Scientist: The target is Ribonuclease 3 from Bacteroidota: MGFYPDRIDLYQEALTHRSSSIRSNSGKWVNNERLEFLGDAILDAIVADILYKKFENKKEGFLTSTRSRIVQRETLNKIAIEIGIDKIITSSTRNLAHNTNIYGDALEALIGAIYLDQGYRVAKSFVFETLIKQHINIDTVLKSEVDFKSRLIEWGQKYKIDVGFEVTDSSYDEQNNPIFESRVIVGGMDLGSGKGYSKKESHQKAAKKAIKKLRNDNELLEKLFEKGNSESSETSGQEEENVQIEI

The starting minibinder is: SEEAEDAAELARAQKLLGLLAILREKLDNGQELSVGQKKLRKIARAFLKDYRKRMKRKKKEKAKRRQQ

Predicted starting complex, target first:
């Protein structure tokens, strides 16, 4: 394996919650908070390192969003419990809530301990094998780049809302390549526009913007469904949840 | 106090043995350990090896004092 814990004091410290702090030989209080501080930074650096190298053609926004999903506290807590940190952490807190961050904090502290004991390369391997490879499917994240045009059209068909695309402009860039601009009309409303080097690409970008608006604007959804439901006023008020239909 | 420290160390060792028992039961039931579980098992084993080593030294030192 190539992972051989050597400095046992670091791992003892990483697994000691503040509620069970111990006094060191130098008279200092010892718990996992300082290792958590270090481990948080090391974890972020490792994940950024992996994502940067894996996704050479993705912009910073994608890298940042993907890192946030990987290192969010709920994920860290779940993984910590799955590998058994909850069984071996030293804590005097008897009424641990389901939503406690103690386990994820201990996992970060453990990463800090591995970094100090074995170095960056071993810590990176631990993070990749433990957090990224097994618990977060990078290929699934890549597949979330979807055919937005098809998604919007299928959503409209399901709920009987008209979805149409319209090329609104054609021009050329400095290299004499064609540039297309398109807009998407959803239920009679202009919900987005986009530019691309093909009609298909401009449609995809317009659809992406429309989907974002539909997800984030409940009043917009209500307008779209009000037109379709105007005759059934006697059953009104029953279906407010249905306005937030997944897209 | 030495007595309080020994009790705390024993409690930690018992938790580590508990984890190892849980992981062994999974293997005995035909389940595979995750990579994270395997790594935590290595940490737990290193803890227990160190603990046993220190307890052996303490017993040796106590035996020496009683002979003097």
């Amino acid at each position: 394996m190539g992972f051989y814990p050597d400095r046992i004091d670091l791992y003892q410290e990483a697994l000691t919650h503040r509620s069970s702090s111990i006094r060191s030989n130098s008279g200092k209080w010892v718990n996992n908070e300082r290792l958590e501080f270090l481990g948080d930074a090391i974890l972020d650096a490792i994940v950024a390192d992996i994502l940067y190298k894996k996704f050479e053609n993705k912009k910073e926004g994608f890298l940042t969003s993907t890192r946030s999903r990987i290192v969010q506290r709920e994920t860290l807590n779940k993984i910590a419990i799955e590998i058994g940190i909850d069984k071996i952490i030293t804590s005097s807190t008897r009424n641990l809530a389901h939503n406690t961050n103690i386990y994820g904090d201990a996992l970060e502290a453990l990463i800090g301990a591995i970094y100090l004991d074995q170095g960056y390369r071993v810590a990176k391997s631990f993070v990749f094998e433990t957090l990224i490879k097994q618990h977060i499917n990078i290929d699934t994240v890549l597949k979330s780049e979807v055919d937005f045009k098809s998604r919007l059209i299928e959503w409209g068909q399901k709920y009987k809302i008209d979805v149409g695309f319209e090329v609104t402009d054609s021009s050329y860039d400095e290299q004499n390549n064609p540039i297309f601009e398109s807009r998407v009309i959803v239920g009679g409303m202009d919900l987005g526009s986009g530019k691309g080097y093909s009609k298909k690409e401009s449609h995809q970008k317009a659809a992406k913007k429309a989907i974002k608006k539909l997800r984030n604007d409940n009043e917009l959804l209500e307008k779209l469904f009000e037109k379709g439901n105007s005759e059934s006023s006697e059953t009104s008020g029953q279906e407010e949840e249905n306005v937030q239909i997944e897209i | 106090s030495e007595e309080a420290e020994d009790a705390a160390e024993l409690a930690r060792a018992q938790k580590l043995l508990g984890l190892l028992a849980i992981l062994r039961e999974k293997l005995d039931n035909g389940q595979e350990l995750s990579v994270g579980q395997k790594k935590l098992r290595k940490i737990a084993r290193a803890f227990l090896k160190d603990y046993r080593k220190r307890m052996k030294r303490k017993k040796k030192e106590k035996a020496k004092r009683r002979q003097q």

Colleague: Every structure and binding outcome here comes from computation, not from experiment.

Scientist: What happens with glutamine in place of Arg12, in the binder's first helix?

Colleague: This mutant is expected to be a stronger binder and becomes the working design. Arginine lies against the target's Gln12 and hydrogen-bonds to Thr16 and Thr90. Glutamine keeps the Thr90 bond and trades the others for contact with target Leu15 and a bond to the Ile88 backbone. Its shorter, neutral side chain may suit that loop.

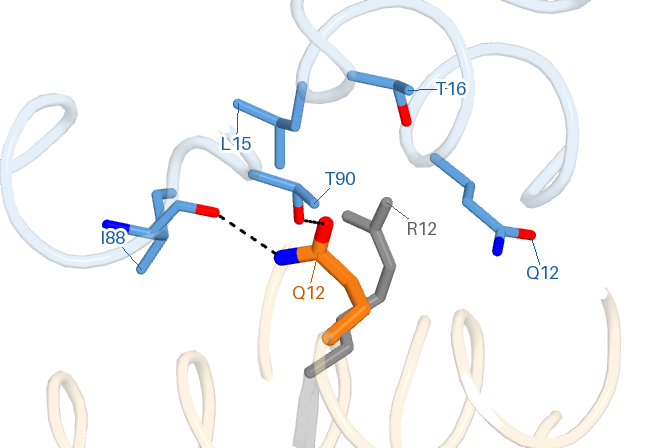
Glutamine in place of Arg12, with the old side chain gray, the new one orange, and target residues including Thr16, Ile88 and Thr90 blue. These views use one predicted model apiece and draw its polar contacts as dashes; a bond that most other predictions lack is treated as absent in the text.

Scientist: And glutamate in place of that new Gln12?

Colleague: That is expected to hurt, so glutamine stays. The bond to target Thr90 survives, but the Leu15 contact and Ile88 backbone bond go. A likely reason is that glutamate, though similar in shape, cannot donate a hydrogen bond to a backbone carbonyl.

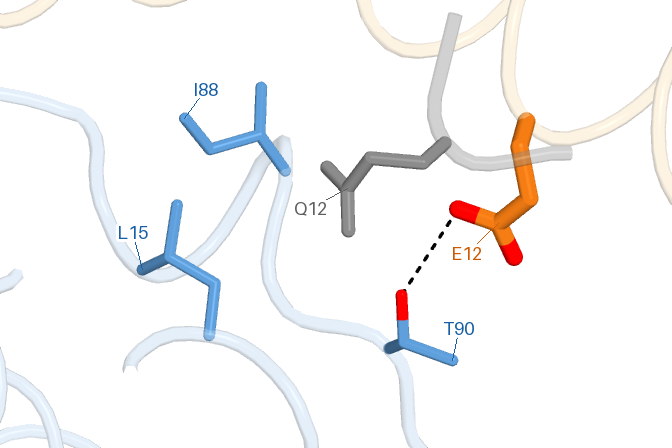
Glutamate in place of Gln12, beside target Leu15, Ile88 and Thr90.

Scientist: What about valine in place of Gln37, in the second helix?

Colleague: It is predicted to be very damaging. Glutamine rests against target Ile83, and in the starting design also bonds to the Glu82 backbone. Valine is shorter, lacks a polar group and favors helices less. Any of these could matter, but the mutant has no reliably modelled complex to inspect.

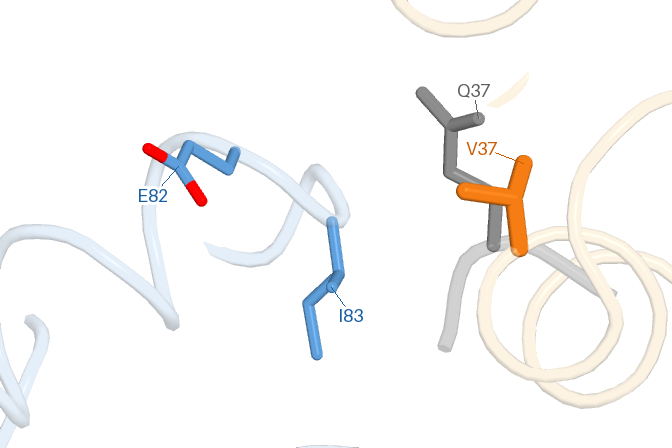
Valine in place of Gln37, overlaid on the earlier design's pose near target Glu82 and Ile83.

Scientist: How does phenylalanine in place of Ile43 fare?

Colleague: It is expected to give a far weaker binder. This second-helix isoleucine nestles among the target's Phe3, Pro5, Tyr11 and Leu110. An aromatic ring may be too bulky for that hydrophobic pocket, though the mutant cannot be placed with confidence.

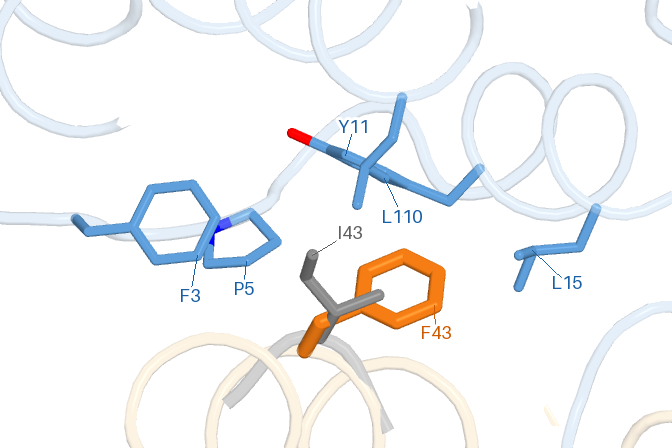
Phenylalanine in place of Ile43, overlaid on the earlier design's pose among target Phe3, Pro5, Tyr11 and Leu110.

Scientist: Next door, what does methionine in place of Lys42 do?

Colleague: The change is predicted to impair binding. Lysine lies along target Phe3, whereas methionine shifts to Tyr4, which the binder's Ala46 now touches too. These new contacts apparently fail to make up for losing the Phe3 contact or the charged tip.

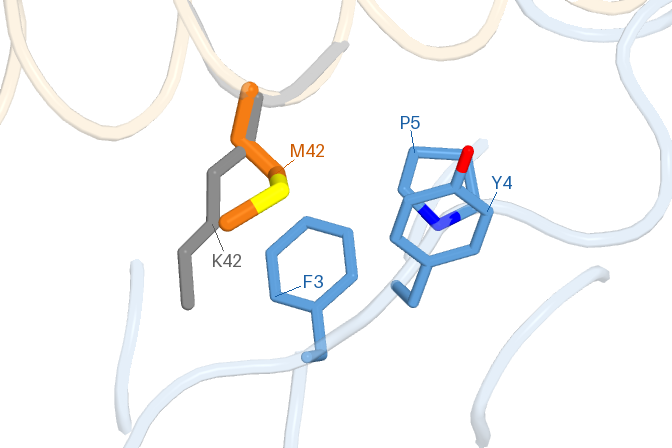
Methionine in place of Lys42, with target Phe3, Tyr4 and Pro5.

Scientist: Back in the first helix, what about glutamine in place of Leu19?

Colleague: That is expected to hurt badly. Leucine sits against target Ile88. Glutamine reaches both Ile88 and Lys87, while the binder's Ile22 loses its contact with Lys87. Touching more residues need not help: a polar amide is probably a poor cover for hydrophobic Ile88.

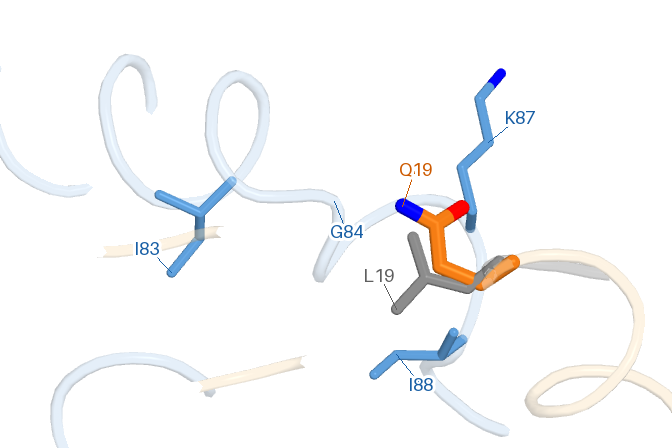
Glutamine in place of Leu19, near target Lys87 and Ile88.

Scientist: And glycine in place of Ala46, in the second helix?

Colleague: This mutant is expected to be a much weaker binder. Alanine's methyl group meets target Pro5, while glycine only grazes Ile8, and several contacts rearrange elsewhere. Removing the methyl plausibly leaves a gap, and glycine's flexibility may also loosen the helix.

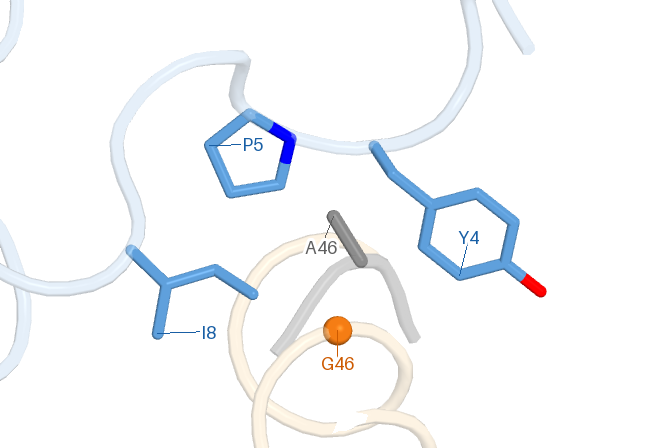
Glycine in place of Ala46, with target Tyr4, Pro5 and Ile8.

Scientist: What comes of tryptophan in place of Gly36?

Colleague: It is predicted to impair binding severely. Near the start of the second helix, glycine just brushes target Ile83 and Thr130. No trustworthy arrangement emerges for the mutant, so crowding is only an inference, but light contact by glycine need not mean there is room for a large ring.

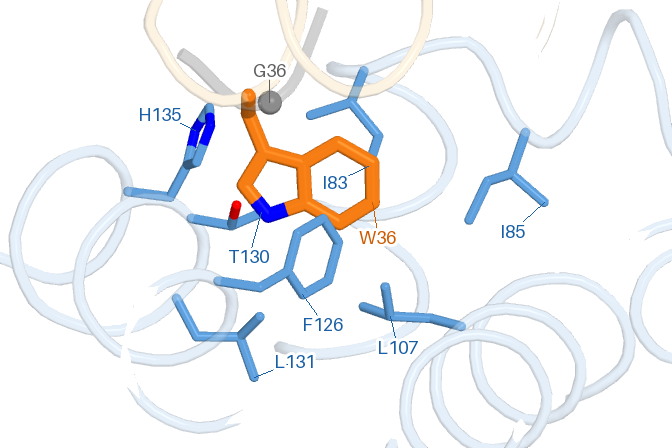
Tryptophan in place of Gly36, overlaid on the earlier design's pose near target Ile83, Phe126 and Thr130.

Scientist: One turn along, how about valine in place of Lys39?

Colleague: That is predicted to be advantageous, and Val39 joins Gln12 in the working design. Both lysine and valine contact the target's Phe3 and Phe126, and the binder's Lys42 now also reaches target Pro5. A nonpolar side chain probably suits those aromatic rings better than a charged one that prefers water.

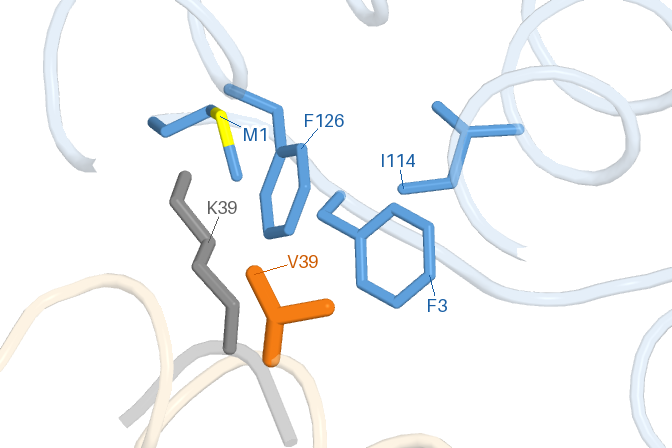
Valine in place of Lys39, beside target Phe3 and Phe126.

Scientist: Suppose glutamate in place of Ile22 comes together with valine in place of Lys42?

Colleague: The pair is predicted to be tolerated, with no real gain, so neither is kept. In the first helix, Glu22 preserves the contact with target Lys87 and adds a salt bridge. Val42 meets target Tyr4, giving up lysine's contacts with Phe3 and Pro5 and its bond to the Phe3 backbone. The binder's Lys15 also lets go of target Ile88 and Ile89. Gains and losses may cancel, but the two changes cannot be judged separately.

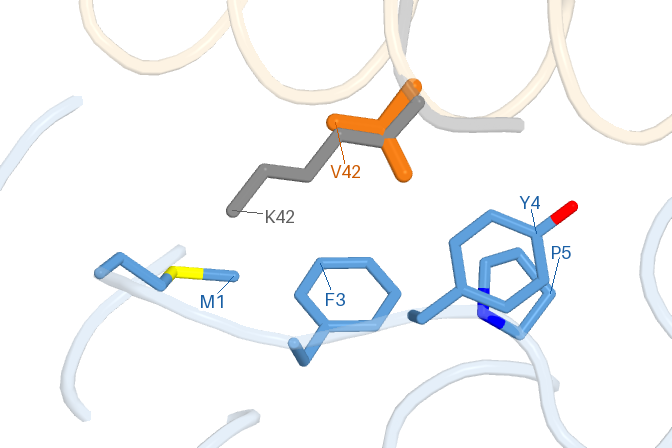
Valine in place of Lys42, with target Phe3, Tyr4 and Pro5.

Scientist: What does lysine in place of Leu19 do?

Colleague: A far weaker binder is expected. Lysine loses leucine's contact with target Ile88 and only skims Ile83, Gly84 and Lys87. Along the same helix, the binder's Gln12, Lys15 and Ile22 lose contacts too. As with glutamine, a polar group seems ill suited here.

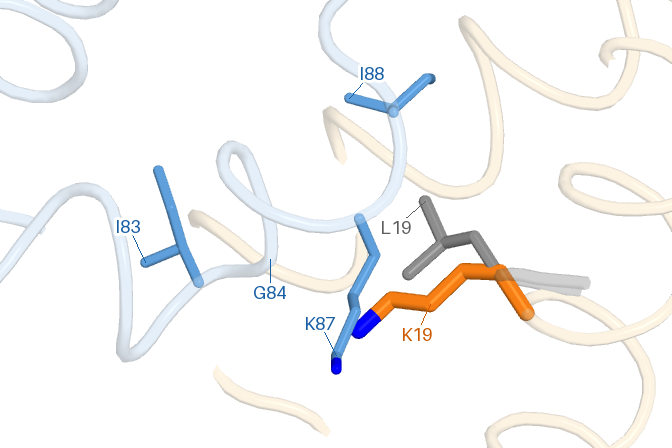
Lysine in place of Leu19, near target Ile83, Gly84, Lys87 and Ile88.

Scientist: And glutamine in place of Leu16, one turn earlier?

Colleague: Predicted binding is about the same, and the working design keeps leucine. Either residue touches target Ile88, and the binder's Leu19 gains contact with Lys87. Position 16 may lie nearer the rim than position 19, where an amide could still reach water.

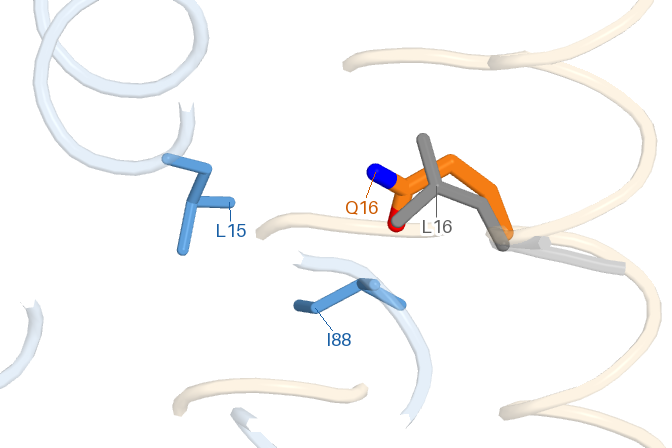
Glutamine in place of Leu16, with target Leu15 and Ile88.

Scientist: How about valine in place of Ile43?

Colleague: It is expected to hurt. Valine retains target Tyr11 but no longer reaches Phe3, and new contacts from the binder's Ala46 and Phe47 do not appear to compensate. Taken with the phenylalanine mutant, this suggests a pocket sized for isoleucine.

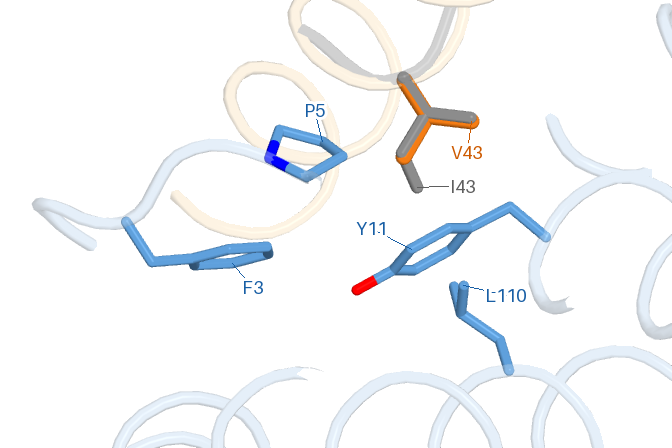
Valine in place of Ile43, among target Phe3, Pro5, Tyr11 and Leu110.

Scientist: What about isoleucine in place of Val39?

Colleague: That change is predicted to be neutral, so valine stays. Isoleucine keeps target Phe3 and Phe126 and adds Met1, while the binder's Lys42 loses its bond to the Phe3 backbone. Either branched hydrophobic residue seems to serve.

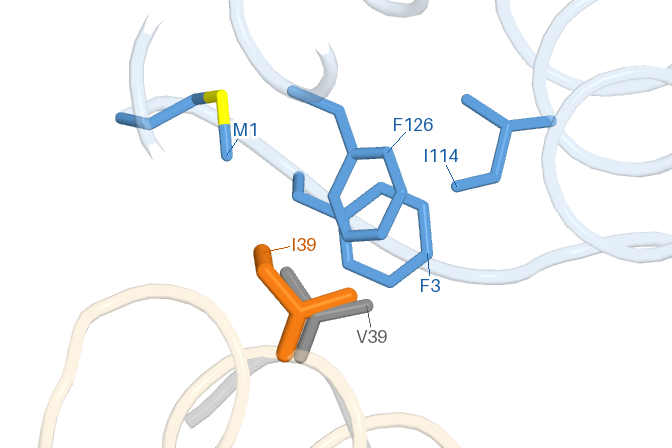
Isoleucine in place of Val39, beside target Met1, Phe3 and Phe126.

Scientist: What happens with arginine in place of the binder's Gln12, plus methionine in place of Phe47?

Colleague: Together they are expected to help, and both enter the working design. Arginine exchanges glutamine's bonds to target Ile88 and Thr90 for bonds to Thr16 and the backbone of the target's Gln12. In the second helix, Phe47 touches target Ile8 and Gln12, and Met47 extends this to Tyr11 and Leu15. Flexible methionine may follow that helical surface better than a rigid ring. Arginine's earlier showing against glutamine fits that idea, but no mutant isolates methionine, so the credit belongs to the pair.

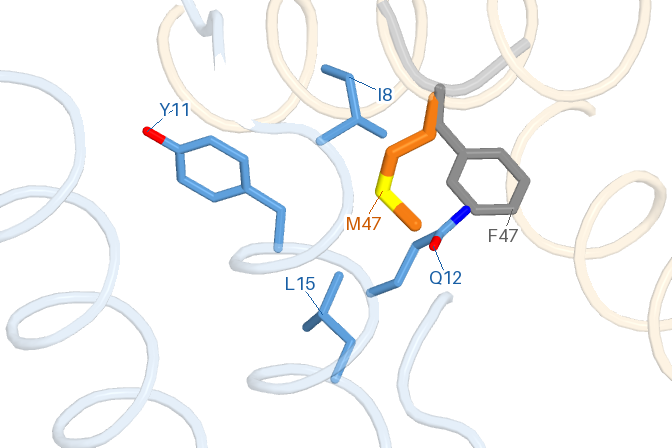
Methionine in place of Phe47, with target Ile8, Tyr11, Gln12 and Leu15.

Scientist: And lysine in place of Leu19, plus asparagine in place of Asp50?

Colleague: This combination is predicted to be highly damaging. Lys19 touches target Ile88 and bonds to the Ile89 backbone, but loses leucine's contact with Lys87, and the binder's Lys15 slips off Ile88. In the second helix, Asn50 meets target Ile8 just as aspartate does. Lysine is the likelier cause, given its large predicted cost alone, while asparagine's own effect is unknown.

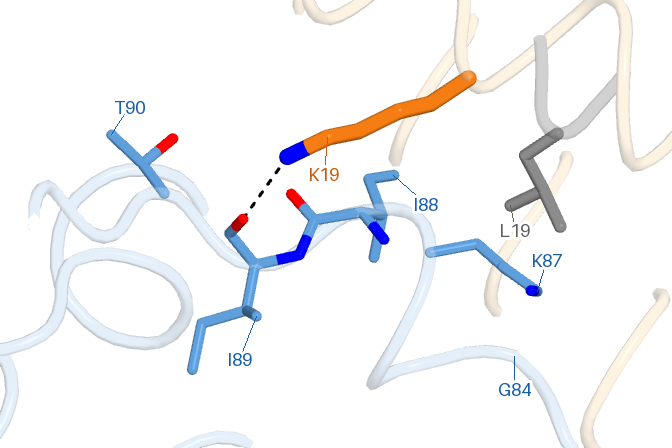
Lysine in place of Leu19, near target Lys87, Ile88 and Ile89.

Scientist: Which design comes out best overall?

Colleague: The working design with valine in place of Lys39 and methionine in place of Phe47, with position 12 back at its starting arginine. It is expected to be a far stronger binder than the start, and its interface is modelled with confidence.

Its sequence is: SEEAEDAAELARAQKLLGLLAILREKLDNGQELSVGQKVLRKIARAMLKDYRKRMKRKKKEKAKRRQQ

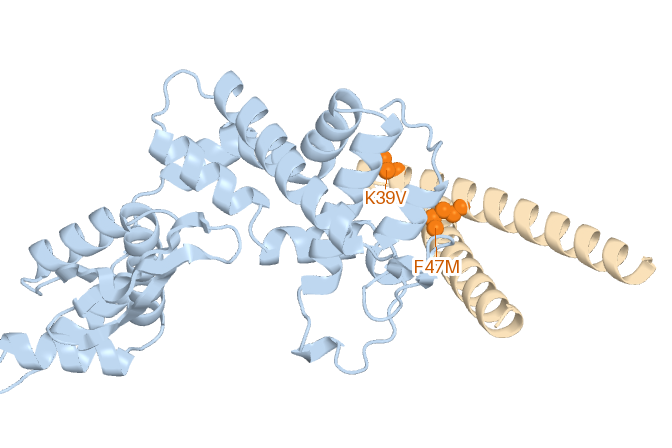
The whole final complex, with the target pale blue, the binder pale orange, and the changed side chains Val39 and Met47 as orange spheres.

Scientist: So what does this target want from a binder?

Colleague: The predictions favor hydrophobic side chains of well-matched size. On the binder's second helix, that means valine or isoleucine at 39 against target Phe3 and Phe126, isoleucine at 43 against Phe3 and Tyr11, and alanine at 46 against Pro5. Methionine at 47, spanning target Ile8 to Leu15, is favored together with arginine at 12. On the first helix, leucine at 19 covers target Ile88, while position 16 also accepts glutamine.

Around that core, they favor a hydrogen-bond donor at binder position 12, glutamine at 37 beside target Glu82 and Ile83, and lysine at 42 along target Phe3. In the binder, they argue against polar or charged residues at 19, glutamate at 12, a bulky ring at 36 or 43, valine at 37 or 43, methionine at 42 and glycine at 46.